Nanobody replacements against an arachnid potassium channel, subfamily H member 3

The surface that the nanobody covered was largely uncharged, formed by several strands and neighbouring helices, with an aspartate and an arginine toward one side. It belonged to the target, potassium voltage-gated channel subfamily H member 3 from an arachnid, whose sequence here may represent a single domain.

Target sequence: MDAAIFIRVVPRHDSNFVLGNAQVPHLYPIVYCSDGFCDLTGFPRAQIMQKGSACTFLYGPETKEEHKQEIERALEKKMEHKLEVLLYKKGATAPFWCLLDIVPIKNEKHENVLFLVSTKDITKSKTDEMEMDDDGEDNGS

Starting nanobody sequence: QVQLVESGGGLVQAGGSLRLSCAASGSTSGILVRGWYRQAPGKQRELVAAIFDDGSITYADSVKGRFTLSRDNAKNTVYLQMNSLKPEDTAVYYCNVVANLLYWGQGTQVTVSS

Predicted structure:
């Protein structure tokens, strides 16, 4: 499959995403925002369409600097990258765990024209894992 | 592959109206966004109006109430009705489609004289 068709593959599981114009350096302006992304983040589409696809408007006090740098690096180097990062919905004082997936989309000349940035709230899964780890520790050390 | 053909630009006096058209051809299934951007000399290209696959429409604050985006799906065409034009609306207007890739028209000049 050519990189130009990645859009058809990614929404197969989750409809919470934005597309960014990869050809505008540093900003990578958002050119599409799914309804699921608006619902998840609590931002209206009109505001999201004014933002960059690094989604820095979702950062907050508990967002680790290392994760911010991973996102920036993936966009700058045009690399597919997936990470778990603490982000904030509009108006929230507590973060949520986000599985963030960055996929460069290239044309037939292998030029990166879009970034597909998919999001998933994995807070329940992380909370369940933390409870299971607390209850189920079996290693002596 | 999507090809975009813009039309309807020109010179108009302040307070006047223009209607831009953008016809899409080629592989037009899977379109997520159809819209218009504009670029004045020395400025970055900015969103003017966009219609999304769910039918919702977003306008830049500077054009709300004056510009109306509409579509004719049978013709694969979007229209931008521009009323109460101001000299500040002077720019090259670009049709935009987001689908499997990002597509742009060649641009049409709109000049609003005082």
């Amino acid at each position: 499959m050519d990189a130009a068709i990645f859009i058809r593959v990614v929404p197969r599981h989750d409809s919470n995403f934005v597309l960014g114009n990869a050809q505008v350096p540093h900003l990578y302006p958002i050119v599409y925002c799914s309804d699921g992304f608006c619902d998840l983040t609590g931002f209206p589409r009109a505001q999201i369409m004014q933002k960059g696809s690094a989604c820095t408007f979702l950062y907050g006090p508990e967002t680790k600097e290392e994760h911010k740098q991973e996102i920036e690096r993936a966009l700058e180097k045009k690399m597919e990258h997936k990470l778990e990062v603490l982000l904030y919905k509009k108006g929230a004082t507590a973060p949520f765990w986000c599985l963030l997936d960055i996929v460069p989309i290239k044309n037939e000349k292998h030029e990166n024209v879009l970034f597909l940035v998919s999001t998933k709230d994995i807070t329940k899964s992380k909370t369940d894992e933390m409870e299971m780890d607390d209850d189920g520790e079996d290693n002596g050390s | 592959q999507v090809q975009l053909v813009e039309s309807g630009g020109g010179l108009v006096q302040a307070g006047g109206s223009l209607r831009l058209s953008c016809a899409a051809s080629g592989s037009t299934s899977g379109i997520l966004v159809r819209g218009w951007y504009r670029q004045a000399p020395g400025k970055q290209r900015e969103l003017v109006a966009a219609i999304f696959d769910d039918g919702s429409i977003t306008y830049a604050d500077s054009v709300k109430g004056r510009f109306t985006l509409s579509r004719d799906n049978a013709k694969n065409t979007v229209y931008l009705q521009m009323n109460s034009l101001k000299p500040e609306d002077t720019a090259v207007y670009y049709c935009n489609v987001v689908a499997n890739l990002l597509y742009w028209g060649q641009g049409t000049q709109v000049t609003v004289s005082s």

All structures and binding effects were computed rather than measured, and may be mistaken. Residues are numbered sequentially along each chain, not by an antibody scheme.

In the starting model, the binder's CDR1 lay against target Tyr32, its CDR2 reached from Tyr32 to Arg45, Ala46 and Met49, and framework Leu47 also met Met49. CDR3 covered target Ala4, Asn21, Val31, Asn107, Val113 and Leu114. Each step was made on, and compared with, the best design so far, called the reference.

The first step changed binder Asp53 to Tyr in CDR2 and Ala99 to Leu in CDR3. The old residues had only grazed target Tyr32 and Ile7, respectively. Taken together, the replacements appeared to disfavor predicted binding strongly. The variant had no reliable placement on the target. Both side chains grew, so crowding was possible, but neither could be blamed individually.

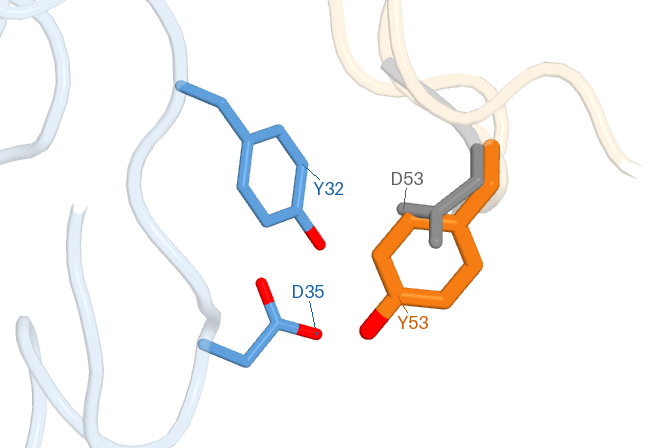
Asp53 to Tyr, overlaid on the earlier design's pose near target Tyr32 and Asp35, with the old side chain gray, the new one orange and target residues blue. Here and below, any dashes link polar atoms that lie close in one sampled model; the text goes by what most predictions agree on, which may be fewer bonds.

Next came Thr58 to Val in CDR2 and Leu101 to Trp in CDR3. Thr58 had rested on target Ala46, and Leu101 on Ala4, Asn107 and Val113. When these were put into the binder, predicted affinity fell. The modelled complex was too uncertain to show new contacts. Valine kept threonine's shape without its hydroxyl, while tryptophan added a large ring that may have been harder to accommodate.

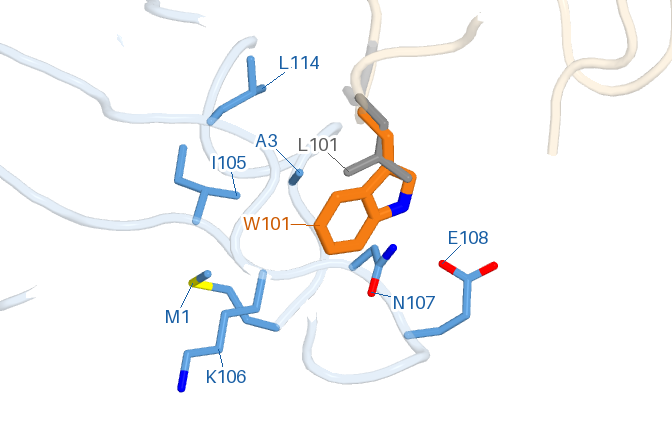
Leu101 to Trp, with nearby target residues including Ala3, Asn107 and Leu114.

The third step combined Asp53 to Met with Val98 to Ile. Asp53 had brushed target Tyr32, and Val98, in CDR3, had sat against Val31. As modelled, the pair was a large loss for binding. No dependable pose emerged. The loss of the carboxylate or the extra carbon beside Val31 could have been responsible.

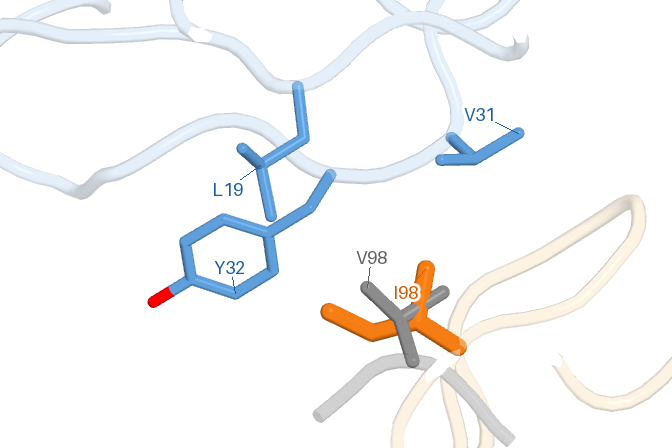
Val98 to Ile beside target Leu19, Val31 and Tyr32.

The fourth step made one replacement, Leu102 to Val, where the CDR3 leucine had touched target Asn21 and Leu114. In the computed complex, this was a strongly affinity-reducing change. The binder's position became uncertain. With this version of the loop, the shorter valine may have been unable to reach the surface that leucine covered.

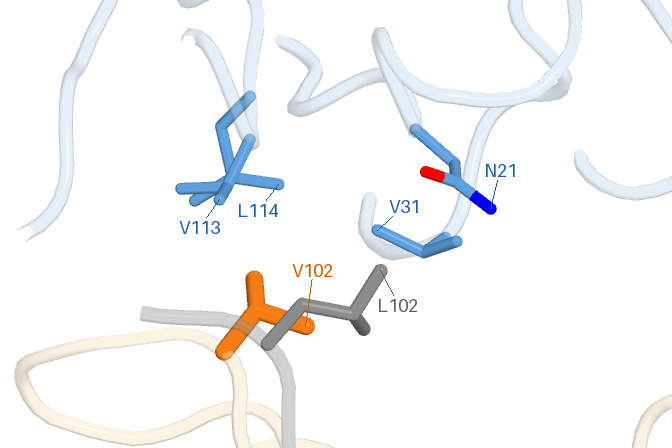
Leu102 to Val among target Asn21, Val31, Val113 and Leu114.

The fifth step changed Leu32 to Phe in CDR1 and Asp53 to Ile. Both old residues had met target Tyr32, the leucine firmly and the aspartate lightly. Given these replacements, the binder was expected to bind much worse. No trustworthy complex was obtained. Three uncharged residues at position 53 had now appeared in poor variants, hinting at a preference for an acid, although each had come with a second replacement.

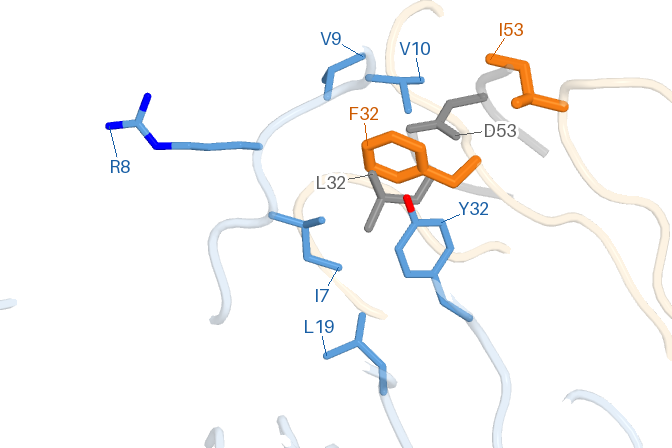
Leu32 to Phe and Asp53 to Ile, with target residues including Ile7, Val10, Leu19 and Tyr32.

The sixth step paired Leu101 to Trp with Leu102 to Tyr. Between them, these leucines had covered target Ala4, Asn107, Val113, Asn21 and Leu114. Taken together, the replacements appeared to weigh heavily against predicted binding. The model offered no credible arrangement of the two proteins. Two adjacent aromatic rings may have been too bulky for this part of the interface.

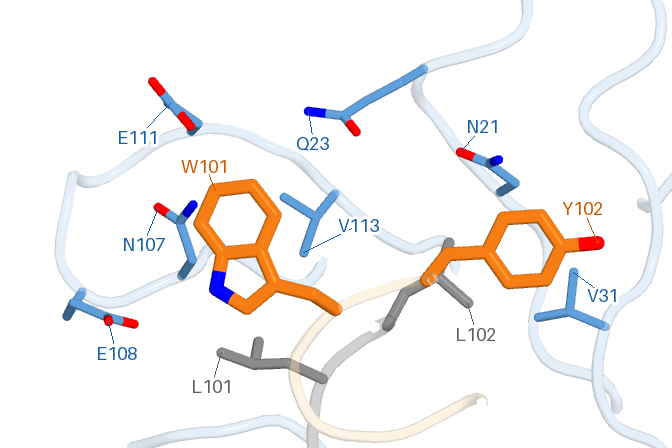
Leu101 to Trp and Leu102 to Tyr, with target residues including Asn21, Val31, Asn107 and Val113.

The seventh step changed Ala99 to Arg, at the CDR3 position that had just reached target Ile7. With arginine in the binder, predicted affinity rose, and the variant became the reference. Arg99 made only glancing contact with target Ala3 and Ala4, which did not explain the gain. Its flexible, charged side chain may have suited a partly exposed position.

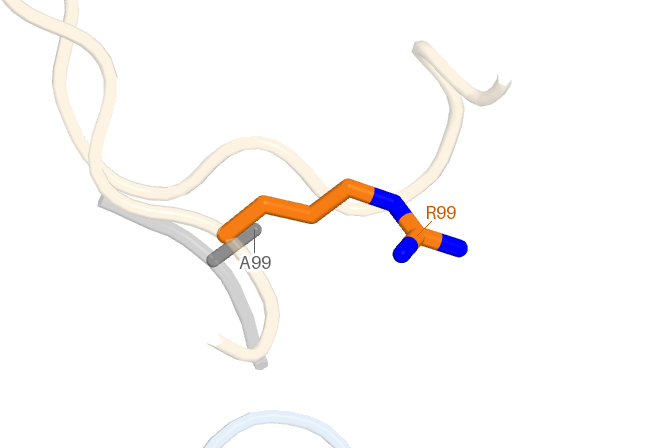
Ala99 to Arg, with no target residue near enough to be drawn.

The eighth step combined Asp54 to Asn in CDR2 with Leu101 to Gly. In the reference, Asp54 lay close to the like charge of target Asp35, and Leu101 leaned on Asn107. By the prediction, the pair was a gain for binding, and both replacements were carried forward. Asn54 formed a hydrogen bond to Asp35, while Gly101 skimmed Val113 and Leu114. Elsewhere, binder Asp53 gained packing and a hydrogen bond with target Tyr32, and binder Asn100 settled against Ala3. The amide plausibly turned repulsion into attraction, and glycine may have let CDR3 seat differently, but their shares could not be separated.

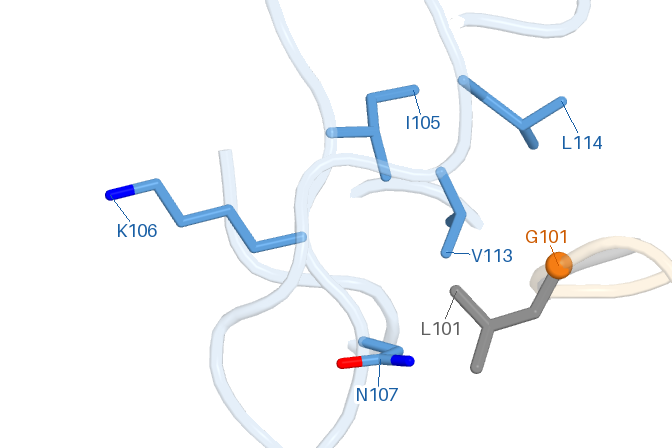
Leu101 to Gly near target Ile105, Lys106, Asn107, Val113 and Leu114.

The ninth step changed Phe52 to Leu in CDR2, where the ring had spanned target Tyr32, Arg45 and Met49. For the modelled complex, this was an affinity-reducing change. Leu52 still met Tyr32 and Arg45 but missed Met49, and binder Asp53 lost its packing against Tyr32. The broad ring probably bridged a space that leucine could only partly fill.

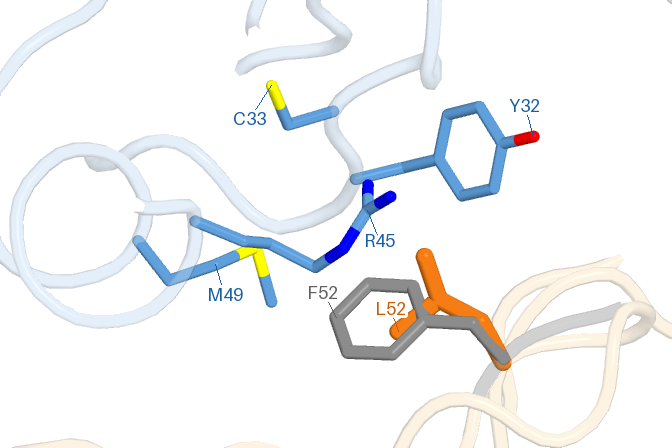
Phe52 to Leu among target Tyr32, Cys33, Arg45 and Met49.

The tenth step changed Gly101 to Glu. The glycine had been in light contact with target Val113 and Leu114. Given glutamate, the binder was predicted to bind far worse. Its placement could no longer be trusted. A charge beside two hydrophobic residues would be costly to bury, and the loop may also have relied on glycine's flexibility.

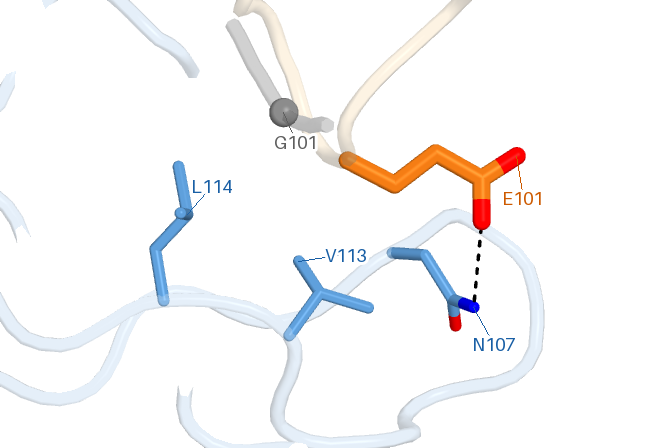
Gly101 to Glu beside target Asn107, Val113 and Leu114.

The eleventh step paired Gly101 to Phe with Leu102 to His. Gly101 had grazed target Val113 and Leu114, while Leu102 by then rested on Asn21 and Val31. Taken together, the replacements appeared to disfavor computed binding sharply. No reliable pose was found. As in the sixth step, two rings occupied these neighbouring positions, again suggesting limited room.

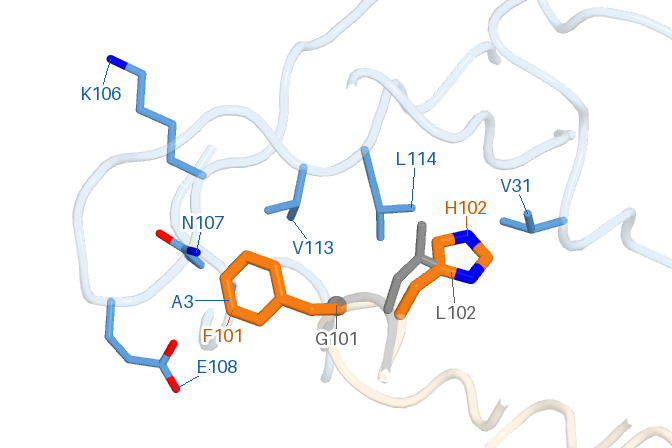
Gly101 to Phe and Leu102 to His, overlaid on the earlier design's pose near target residues including Val31, Asn107, Val113 and Leu114.

The twelfth step changed Asn54 to Leu, at the residue hydrogen-bonded to target Asp35. When leucine was put into the binder, predicted affinity fell steeply. The complex became too uncertain to read. Leucine is similar in size to asparagine but its side chain cannot donate a hydrogen bond, so it probably left the target's carboxylate facing a nonpolar group.

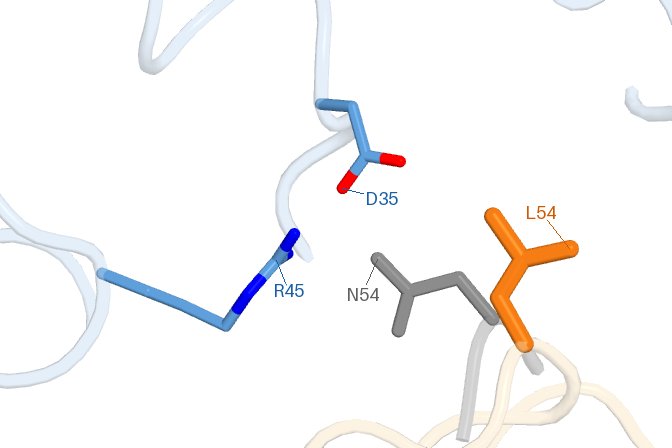
Asn54 to Leu, overlaid on the earlier design's pose near target Asp35 and Arg45.

The thirteenth step combined Asp53 to Glu with Leu102 to Val. Asp53 had both packed against and hydrogen-bonded to target Tyr32, and Leu102 had lain on Asn21 and Val31. As modelled, the pair was a gain for binding, and it became the reference. Both new residues kept their predecessors' contacts, while binder Thr58 gained contact with target Arg45, and Arg99 with Ile7. A longer acid and a smaller hydrophobic residue may have allowed a better overall fit. Leu102 to Val had fared very poorly alone in the fourth step, so its effect apparently depended on Glu53 or on the replacements adopted in between.

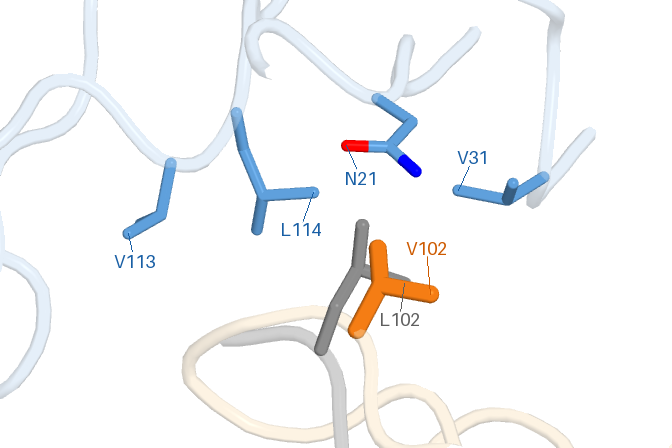
Leu102 to Val, shown with target Asn21, Val31, Val113 and Leu114.

The fourteenth step changed Thr58 to Gln, where threonine had sat against target Arg45 and Ala46. In the computed complex, this was an affinity-reducing change. Gln58 touched the same two residues, so the contacts gave no explanation. A longer, more mobile side chain may have paid more to be held in place.

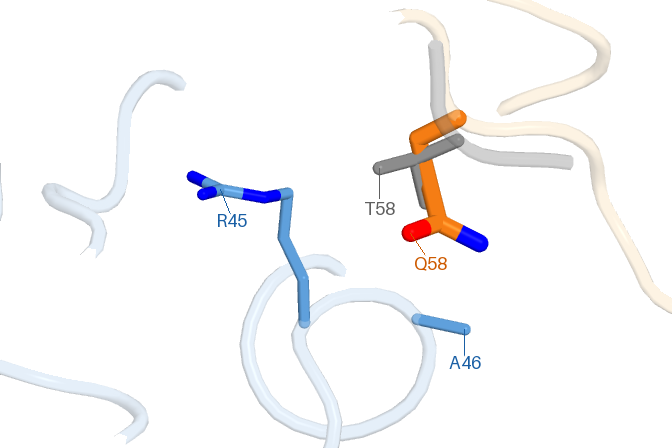
Thr58 to Gln next to target Arg45 and Ala46.

The fifteenth step paired Phe52 to Ile with Val102 to Pro. Phe52 had covered target Tyr32, Arg45 and Met49, and Val102 had touched Asn21 and Val31. Given both, the binder was expected to bind much worse. Ile52 kept Tyr32 and Arg45 but lost Met49, as leucine had. Pro102 shifted onto Val113 and Leu114, and binder Arg99 lost contact with target Ile7. The missing ring and a CDR3 reshaped by proline could each have contributed.

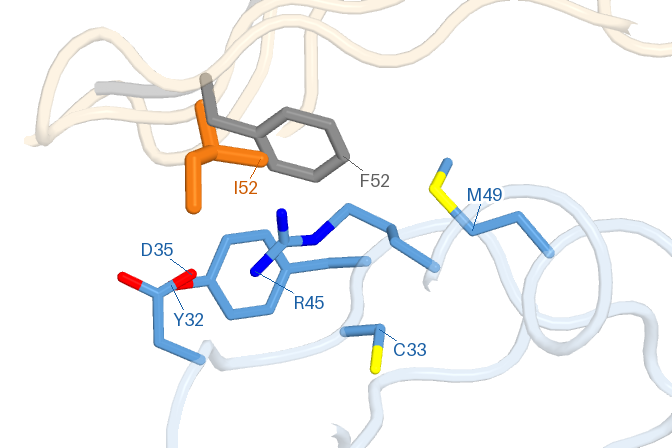
Phe52 to Ile among target Tyr32, Cys33, Asp35, Arg45 and Met49.

The sixteenth step changed Val98 to Asn and Asn100 to Leu, both in CDR3. Val98 had rested on target Val31, and Asn100 on Ala3 and Ile7. Taken together, the replacements appeared to disfavor predicted binding strongly. The variant had no dependable pose. An amide would be a poor partner for Val31, and Asn100 may have helped shape the loop, but neither idea was tested alone.

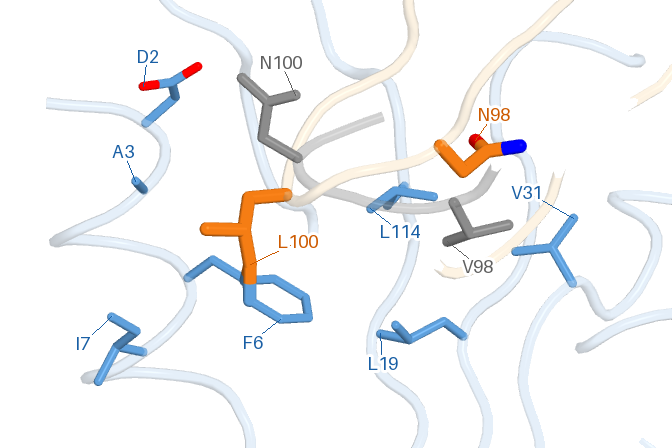
Val98 to Asn and Asn100 to Leu, with target residues including Ala3, Phe6, Ile7 and Val31.

The seventeenth step changed Thr28 to Val in CDR1, where threonine had made no consistent contact with the target. With valine in the binder, predicted affinity held about level, and the reference was unchanged. Val28 also stayed clear of the target, which probably explained the lack of effect.

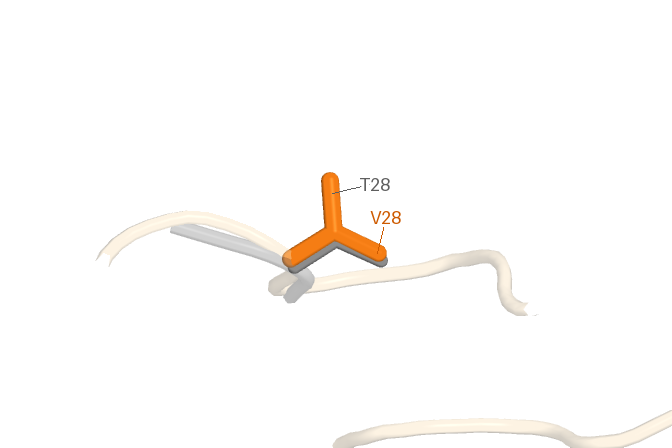
Thr28 to Val, with no target residue close enough to appear.

The best design overall came from the thirteenth step and carried Asp53 to Glu, Asp54 to Asn, Ala99 to Arg, Leu101 to Gly and Leu102 to Val. It was predicted to bind far better than the starting nanobody, with a confidently modelled interface.

Final nanobody sequence: QVQLVESGGGLVQAGGSLRLSCAASGSTSGILVRGWYRQAPGKQRELVAAIFENGSITYADSVKGRFTLSRDNAKNTVYLQMNSLKPEDTAVYYCNVVRNGVYWGQGTQVTVSS

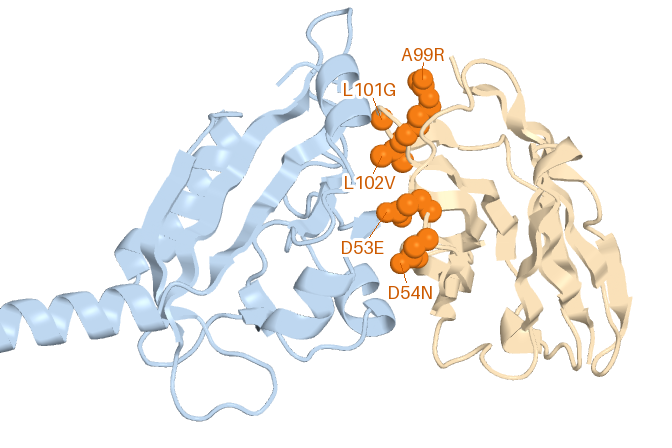
The whole final complex, with the target pale blue, the binder pale orange and side chains that differ from the start as orange spheres.

The predictions favored a binder that surrounded target Tyr32 with Leu32, Val33, Phe52 and an acid at position 53, which was glutamate in the best design. Leu32 also reached target Phe6 and Val10, and Leu47 joined Phe52 on Met49. They favored an aromatic ring at position 52, a neutral hydrogen-bond donor at 54 facing target Asp35, and compact threonine at 58 against Arg45 and Ala46. In CDR3, the favored combination was valine at 98 and 102 on target Val31, Arg99 and Asn100 against the helix bearing Ile7, and glycine at 101.

The clearest things to avoid, by these predictions, were leucine at 52 or 54, glutamine at 58 and glutamate at 101. Hydrophobic residues at 53 and rings at 101 or 102 also fared poorly, though only in paired replacements. Valine at 102 was favored only alongside the other retained replacements.